# Side-chain substitutions in a minibinder against a YtkA-like protein

The starting design is a 94-residue minibinder that lies against the strands of a YtkA-like protein from Alphaproteobacteria. All structures and changes in binding described here come from computation, not experiment.

Target sequence: MRVLAFLAGLSAAPALACAPDPDALALTPEATASLVAYATLAPGRLSQPFEMQLVFCGEDAPAIQRVEVSAIMPAHQHGMNYEPVVTALDDGRFSVSGMVFHMPGSWQVQVAAFGDGEPVFYTLEVEAR

Starting binder: NGLEIEKRVEEPNLVEVIVKQIEEDRFRLKVQVKSPNFYFERILKLPTKKEVISYLNMRLELLQTGNDTPLKKASEEDKKKLKELIKEVIEELE

Structure prediction before any mutation:
């Protein structure tokens, strides 16, 4: 008695290339870029350090070697008083510590990603209360 | 330190591009546009002149093609001056 072998065609479902946190915000690239960036942050009370997580998605995400982070307040014409510290985690993921928003209002977070190709630059508008 | 380039226009608005070599492998780049109704500043610490030139070329291309999102609300006059200063700084770096 022969068992019928089903030739189940293996459909290759496209793997999700990147899965940012559900509450992550998409950064706006300053130029056209295939590399998409997401930030997860929750500024707490003013003048208290907070952390930001950065996730880069795209073919070149594993090639990112360095990230710089800063922020400015356009309405008050100044930036952060202290430089945050960026720590590389896994491919395309970075932890940013020591972010401090010392005044309430709109902050423009600035992100620069450096890898093997052209650097990529992003902005994110964040309200501090 | 050795390299220091400062290009600035102060009237009617502040437009500046500054490159200072802080150490052999460390350059501080500042790009700023400041007017009564608009402010942009970017400060980067870059290990090489090549990376400084790369950023400046990107900024220049975005300004030339009208695709510079962070600077879109700057006046056309201030953007024109920024392009001129960027070109001057690149020329001195090269």
């Amino acid at each position: 008695m022969r068992v019928l072998a089903f030739l189940a065609g293996l459909s290759a479902a496209p793997a999700l290339a990147c899965a940012p946190d559900p509450d992550a915000l998409a950064l706006t690239p300053e130029a056209t870029a295939s590399l998409v960036a997401y930030a997860t942050l929750a500024p707490g009370r003013l003048s208290q350090p907070f952390e930001m997580q950065l996730v880069f998605c795209g073919e070149d995400a594993p090639a990112i070697q360095r990230v710089e982070v800063s922020a400015i307040m356009p309405a008050h014409q100044h930036g952060m008083n202290y430089e945050p510290v960026v720590t590389a985690l896994d491919d395309g993921r970075f932890s940013v510590s020591g972010m401090v928003f010392h005044m309430p209002g709109s902050w423009q977070v600035q992100v620069a990603a450096f890898g093997d190709g052209e650097p990529v630059f992003y902005t994110l508008e964040v309200e501090a209360r | 330190n050795g390299l220091e380039i400062e290009k600035r226009v102060e009237e009617p608005n502040l437009v500046e591009v500054i490159v200072k070599q802080i150490e052999e492998d460390r350059f501080r780049l500042k790009v700023q546009v400041k007017s009564p109704n608009f402010y942009f500043e970017r400060i980067l610490k870059l290990p090489t002149k090549k990376e400084v030139i790369s950023y400046l070329n990107m900024r220049l291309e975005l300004l030339q093609t009208g695709n510079d999102t962070p600077l879109k609300k700057a006046s056309e006059e201030d953007k024109k001056k920024l392009k001129e200063l960027i070109k001057e700084v690149i020329e001195e770096l090269e």

The binder's fourth strand and the following loop run along the target, making backbone hydrogen bonds to its Gln110, Arg66 and Glu68. The binder's first helix covers the target's Phe121 and forms salt bridges with its Arg66 and Glu30. Each design below is made from, and compared with, the best so far, called the current lead. Substituted residues always belong to the binder.

## Pro70→Leu

Pro70, in a loop, rests against the target's Glu30. With leucine here, predicted binding is greatly improved, and this design becomes the current lead. Leucine keeps that contact and also reaches the target's Thr123, probably burying more surface.

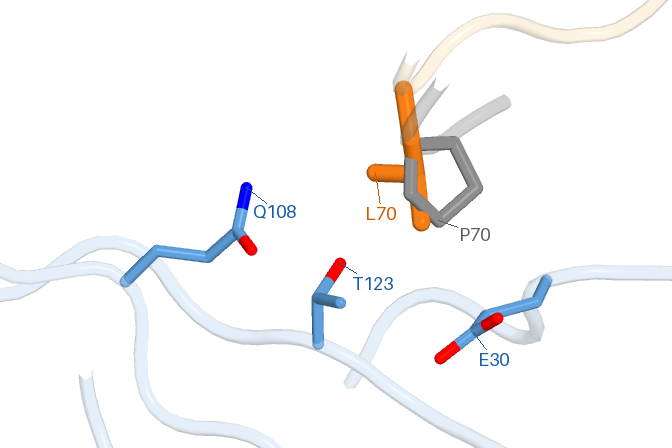
Pro70→Leu by target Glu30 and Thr123, with the old side chain gray, the new one orange and the target blue. Throughout, dashed lines are the polar contacts of just the one model drawn; the text counts only contacts that most of the models share.

## Tyr39→His

Tyr39, on the fourth strand, lies against the target's Ile72, Pro74, Gln77 and His78. The predicted effect of histidine is strongly negative. Of these partners it keeps only Pro74, hydrogen-bonding to its backbone. Bonds to the target's Gln77, Val111 and Arg66 disappear elsewhere, suggesting that the whole binder shifts.

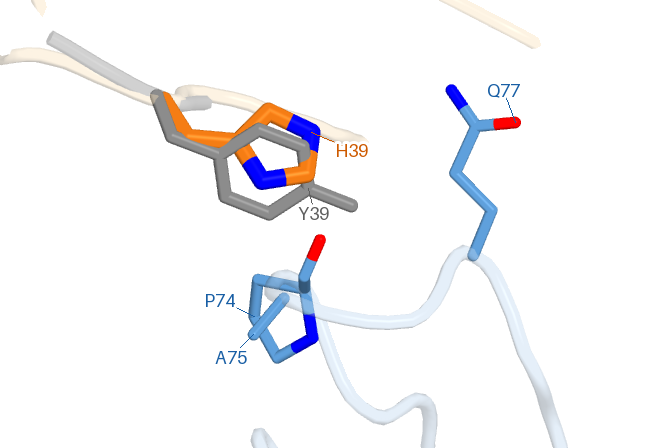
Tyr39→His near target Pro74 and Gln77.

## Ser35→Asn/Arg42→Met/Leu62→Met

Ser35 makes a backbone hydrogen bond to the target's Gln77, and Leu62 grazes its Glu30 and Ala31. Arg42 engages the target's Glu30, Gln110 and Val111. The modelled interface deteriorates sharply. Asn35 keeps its bond and Met62 touches Glu30, but Met42 retains only Gln110. Losing arginine's salt bridge and hydrogen bond is a plausible cause, though not an isolated one.

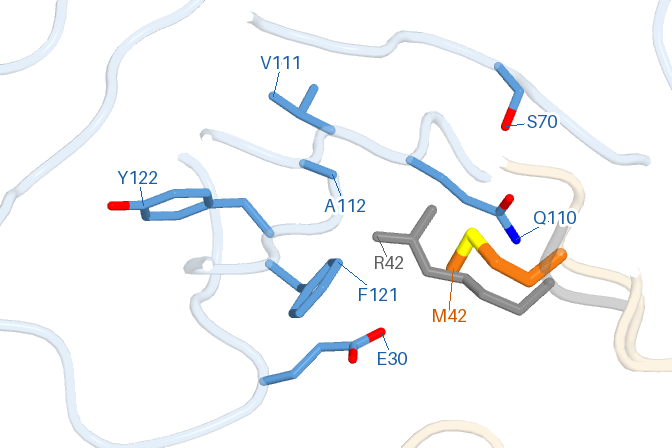
Arg42→Met near target Glu30, Gln110 and Val111.

## Glu41→Trp/Pro47→Tyr/Leu62→Phe

Glu41 bonds through its backbone to the target's Gln110, while Pro47 skims the target's Arg66 and Leu62 its Glu30 and Ala31. The combination is computed to be highly unfavorable, with no reliable binding arrangement. Three added aromatic side chains may crowd the interface.

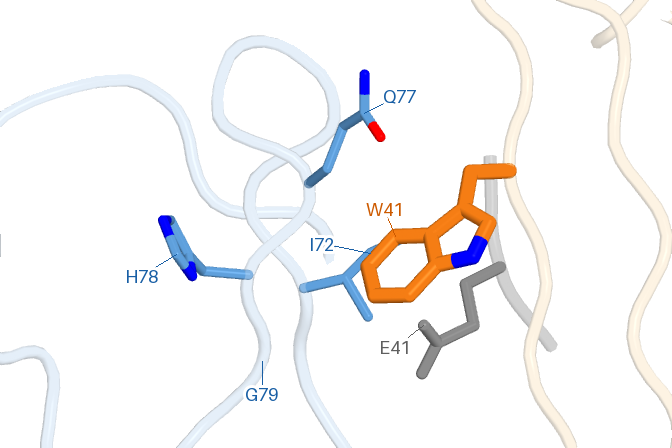
Glu41→Trp near target Ile72, Gln77 and His78.

## Tyr39→Ser/Ser75→Asp

Tyr39 covers the target patch around Ile72 and Pro74, whereas Ser75, in a loop, makes no lasting contact. The modelled interface improves greatly, giving a new current lead. Ser39 touches only the target's Gln77, Asp75 remains uninvolved, and the binder's Leu44 replaces Leu46 against the target's Phe114. These contacts do not readily explain the gain.

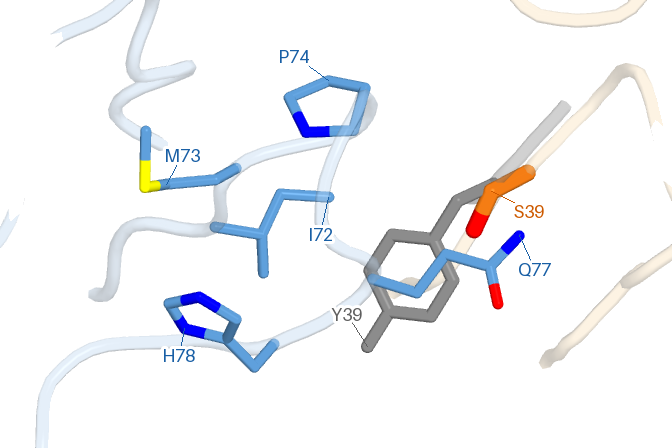
Tyr39→Ser near target Ile72, Pro74 and Gln77.

## Glu92→Lys

Glu92, on the second helix, has no steady partner on the target. Predicted binding is essentially unchanged by the charge reversal. Lysine is equally uninvolved and is not kept.

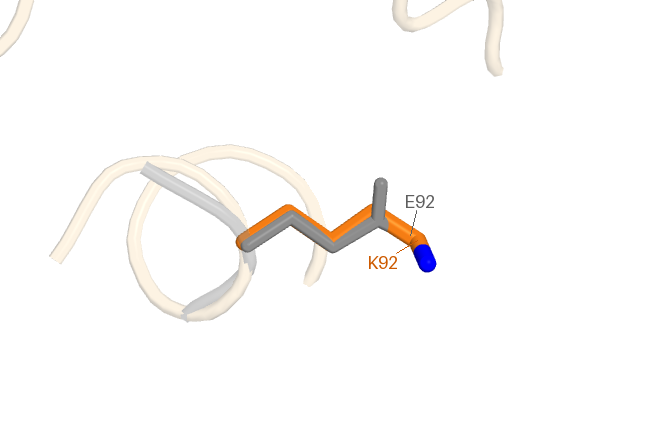
Glu92→Lys, with no target residue nearby.

## Ile18→Thr/Ser39→Phe

Ile18, on the second strand, lies outside the interface, and Ser39 touches the target's Gln77. Predicted binding is reduced. Phenylalanine regains the target's Ile72, Pro74 and His78, so more contact here does not guarantee a benefit. Thr18 makes no contact, but a polar residue there might unsettle the binder's fold.

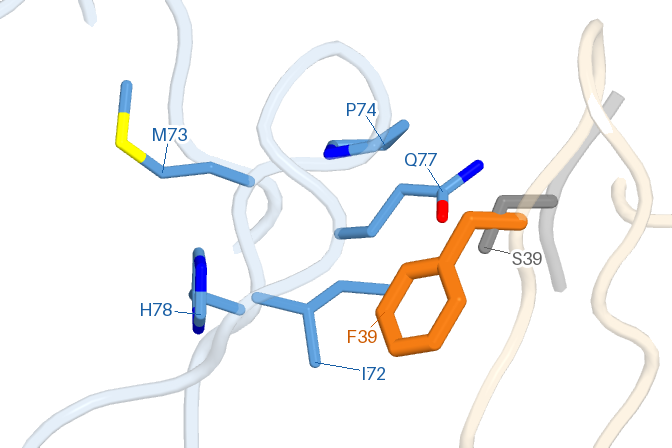
Ser39→Phe near target Ile72, Pro74 and His78.

## Glu11→Tyr

Glu11 sits in a loop without steady target contact. The predicted effect is neutral, and the current lead stands. Tyrosine finds no partner either, although the binder's Arg42 now touches the target's Phe121.

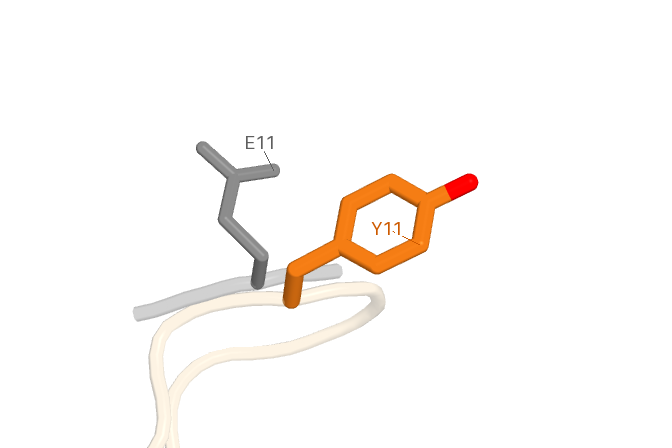
Glu11→Tyr, with no target residue in range.

## Leu44→Ile/Tyr55→Asn/Met58→Leu

All three original residues meet the target's Phe121; Leu44 also reaches its Phe114, and Met58 its Glu30 and Ala31. The predicted effect is strongly negative, and the binder cannot be placed with confidence. Reshaping this hydrophobic cluster while making one member small and polar probably spoils the fit.

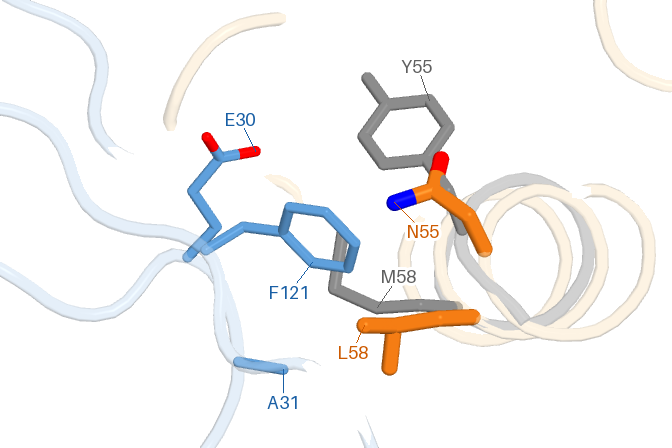
Met58→Leu and Tyr55→Asn, overlaid near target Ala31 and Phe121.

## Phe38→Ala/Glu41→Arg/Tyr55→Ile

Phe38 brushes the target's Gln77, Glu41 bonds to its Gln110, and Tyr55 lies on its Phe121. Predicted binding is greatly reduced. Arg41 adds the target's Ile72 and Ile55 adds Phe114 and Pro119, but the binder's Arg42 loses Gln110 and Val111. That loss, or weaker internal packing at Ala38, may be responsible.

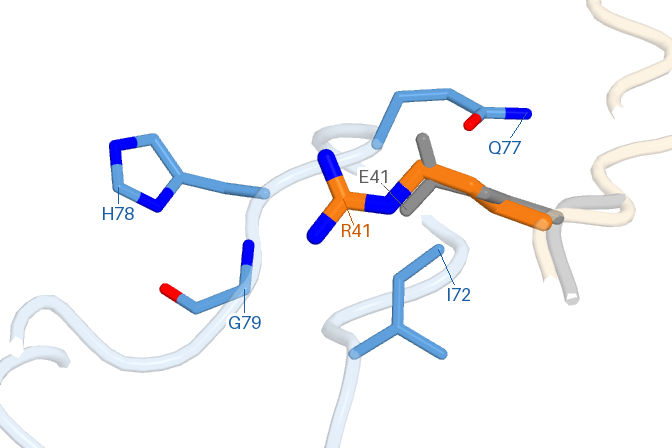
Glu41→Arg near target Ile72, Gln77 and His78.

## Ser39→Phe/Leu46→Arg/Lys80→Glu

Ser39 touches the target's Gln77, Leu46 makes backbone bonds to its Arg66 and Glu68, and Lys80 has no steady contact. This set is computed to be favorable and becomes the current lead. Phe39 again covers the Ile72–Pro74 patch, Arg46 keeps both bonds, and Glu80 stays out of the interface. Because Ser39→Phe also appeared in an unfavorable design, the accompanying substitutions seem to matter, though the contacts do not show how.

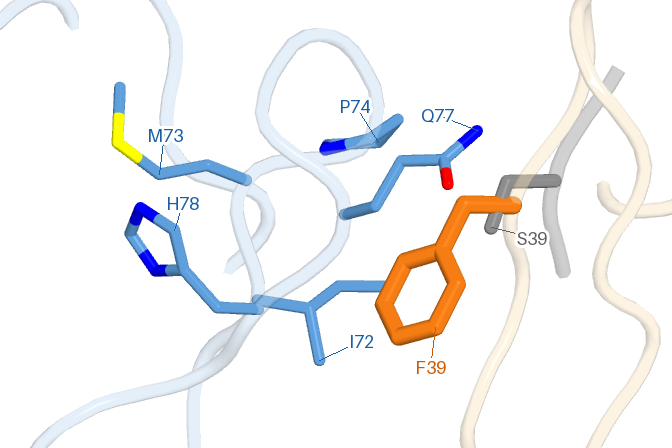
Ser39→Phe beside target Ile72, Pro74, Gln77 and His78.

## Glu51→Phe

Glu51, on the first helix, forms a salt bridge with the target's Arg66 and touches its Phe114. Predicted binding is about the same, so glutamate stays. The ring meets the target's Phe114 and Pro119, and this hydrophobic contact may offset the lost bridge.

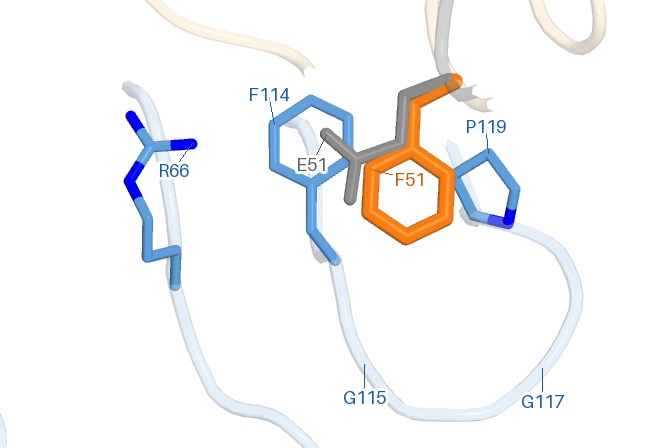
Glu51→Phe near target Arg66, Phe114 and Pro119.

## Pro36→Phe/Phe39→Ile

Pro36 lightly touches the target's Gln77, and Phe39 spans the neighboring patch. The modelled interface deteriorates markedly. Phe36 finds no partner, Ile39 meets only the target's His76, and the binder's Ser35 loses its bond to Gln77. Either the missing proline or the branched isoleucine could displace this end of the binder.

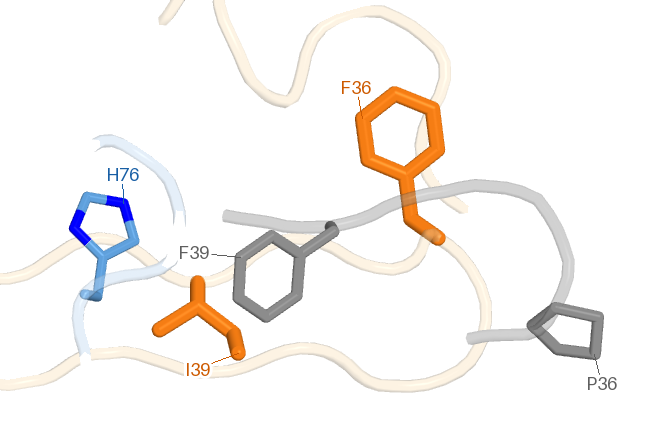
Phe39→Ile and Pro36→Phe near target His76.

## Tyr55→Pro/Arg59→Gly/Leu70→Glu

Tyr55 contacts the target's Phe121, Arg59 pairs with its Glu30, and Leu70 rests on Glu30 and Thr123. The design is computed to be very unfavorable and yields no dependable complex. Proline and glycine probably destabilize the helix, while Glu70 would bring a like charge toward Glu30.

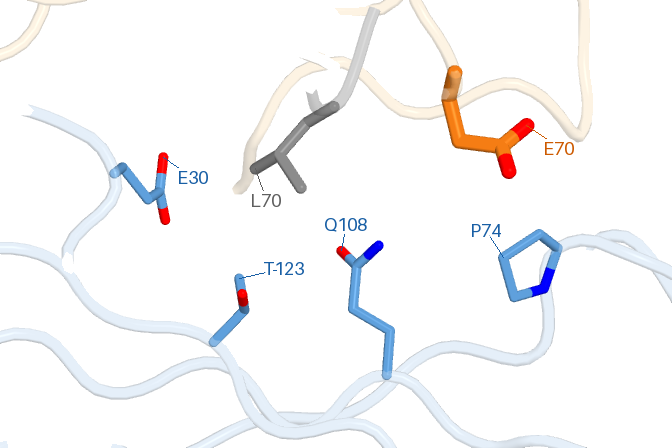
Leu70→Glu, overlaid near target Glu30 and Thr123.

## Ser54→Phe

Ser54, on the first helix, hydrogen-bonds to the target's Glu118 and touches its Pro119. The predicted effect is negligible, and serine is retained. Phenylalanine lies against both and reaches the target's Phe121, apparently trading the bond for packing of similar worth.

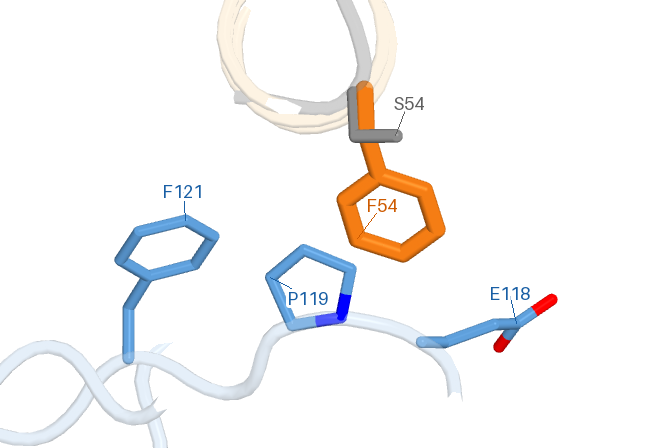
Ser54→Phe near target Glu118, Pro119 and Phe121.

## Met58→Glu

Met58 sits against the target's Glu30, Ala31 and Phe121. With glutamate, predicted binding is severely reduced, and no trustworthy arrangement emerges. The likely reason is that a carboxylate would be buried against nonpolar groups, next to another acid.

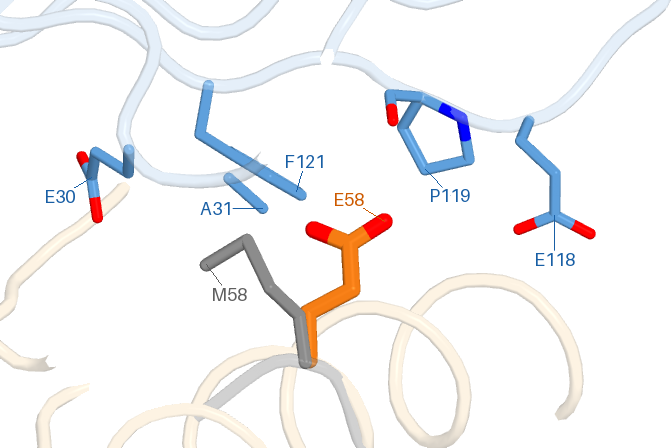
Met58→Glu, overlaid near target Glu30, Ala31 and Phe121.

## Lys45→Arg

Lys45, in a loop, hydrogen-bonds to the target's Glu68 and Val69 and touches its Glu83. Predicted binding is unchanged, and lysine stays. Arginine adds a hydrogen bond to the target's Ser70 and a salt bridge with Glu83, which may be too exposed to water to help.

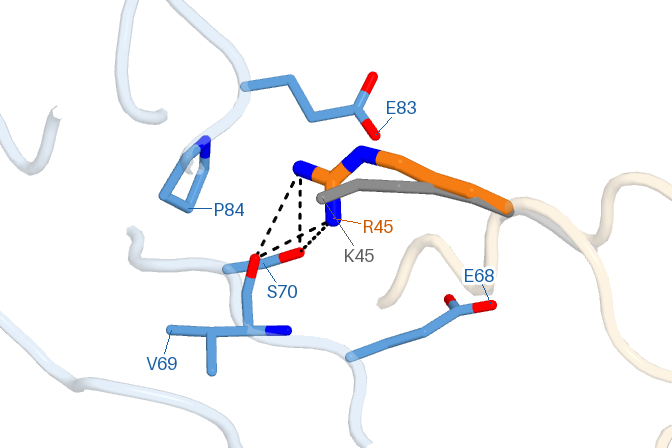
Lys45→Arg near target Glu68, Ser70 and Glu83.

## Phe40→Leu/Lys45→Met/Leu70→Met

Phe40 grazes the target's Ile72, Gln108 and Gln110; Lys45 meets its Glu68, Val69 and Glu83; and Leu70 covers Glu30 and Thr123. The modelled interface holds level, leaving the current lead in place. Leu40 and Met70 preserve their contacts. Met45 loses Val69 but keeps the backbone bond to Glu68, suggesting that charge is dispensable here.

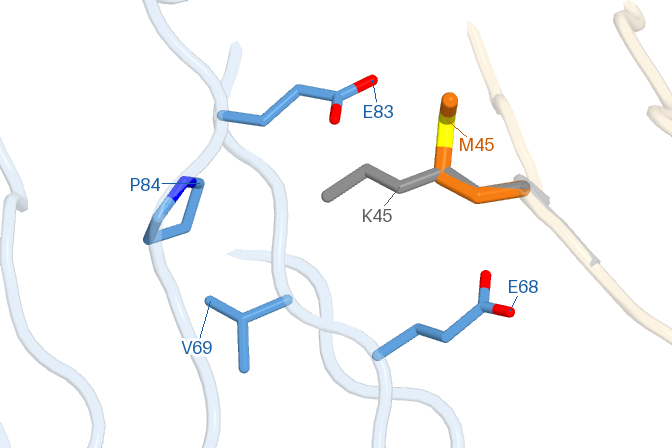
Lys45→Met near target Glu68, Val69 and Glu83.

## Leu44→Tyr/Glu51→Asp

Leu44 contacts the target's Phe114 and Phe121, and Glu51 its Arg66 and Phe114. The predicted effect is again neutral, and neither substitution is kept. Tyr44 exchanges Phe114 for the target's Ala112, while the shorter Asp51 gives up the salt bridge and gains Pro119. Gains and losses appear to balance.

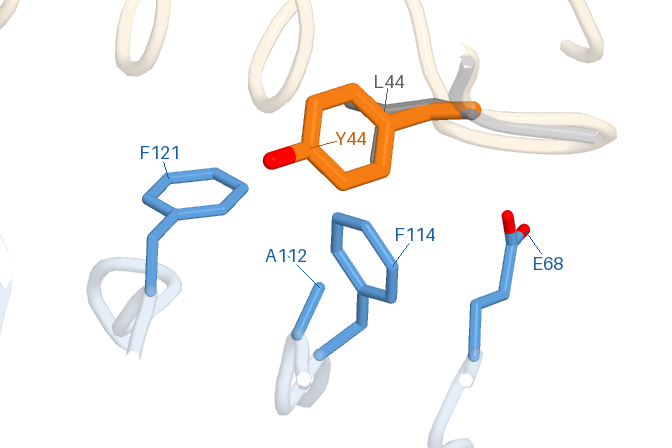
Leu44→Tyr near target Ala112, Phe114 and Phe121.

## The best design and what the target favors

The best design carries Tyr39→Phe/Leu46→Arg/Pro70→Leu/Ser75→Asp/Lys80→Glu. Its interface is modelled with confidence, and its predicted binding is greatly improved over the start.

Final binder: NGLEIEKRVEEPNLVEVIVKQIEEDRFRLKVQVKSPNFFFERILKRPTKKEVISYLNMRLELLQTGNDTLLKKADEEDKEKLKELIKEVIEELE

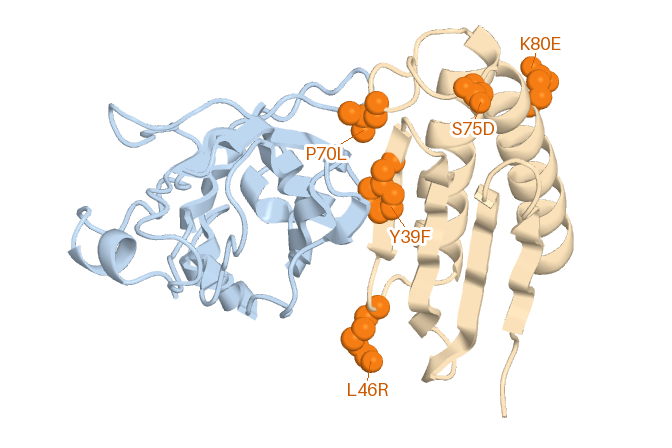
The final complex, with the target pale blue, the binder pale orange and substituted side chains as orange spheres.

The predictions favor hydrophobic cover for the target's Phe121, supplied by the binder's Leu44, Tyr55 and Met58, and a sizeable nonpolar residue at position 70 reaching the target's Thr123. The evidence is clearest at 58 and 70, where single substitutions had large predicted effects. The stronger designs also keep Arg42 and Arg59 paired with the target's Glu30, along with backbone bonds from binder positions 35, 41, 45 and 46.

Positions 45, 51 and 54 tolerate both polar and hydrophobic side chains, and 44 appears to accept tyrosine. Position 39 depends on context: serine and phenylalanine each feature in an improved design, so a ring is not required.

The predictions argue against histidine at 39 and an acid at 58. Less certainly, since these were tested only in combination, they disfavor removing Arg42, replacing Tyr55, putting helix breakers in the first helix and adding several bulky aromatics at once.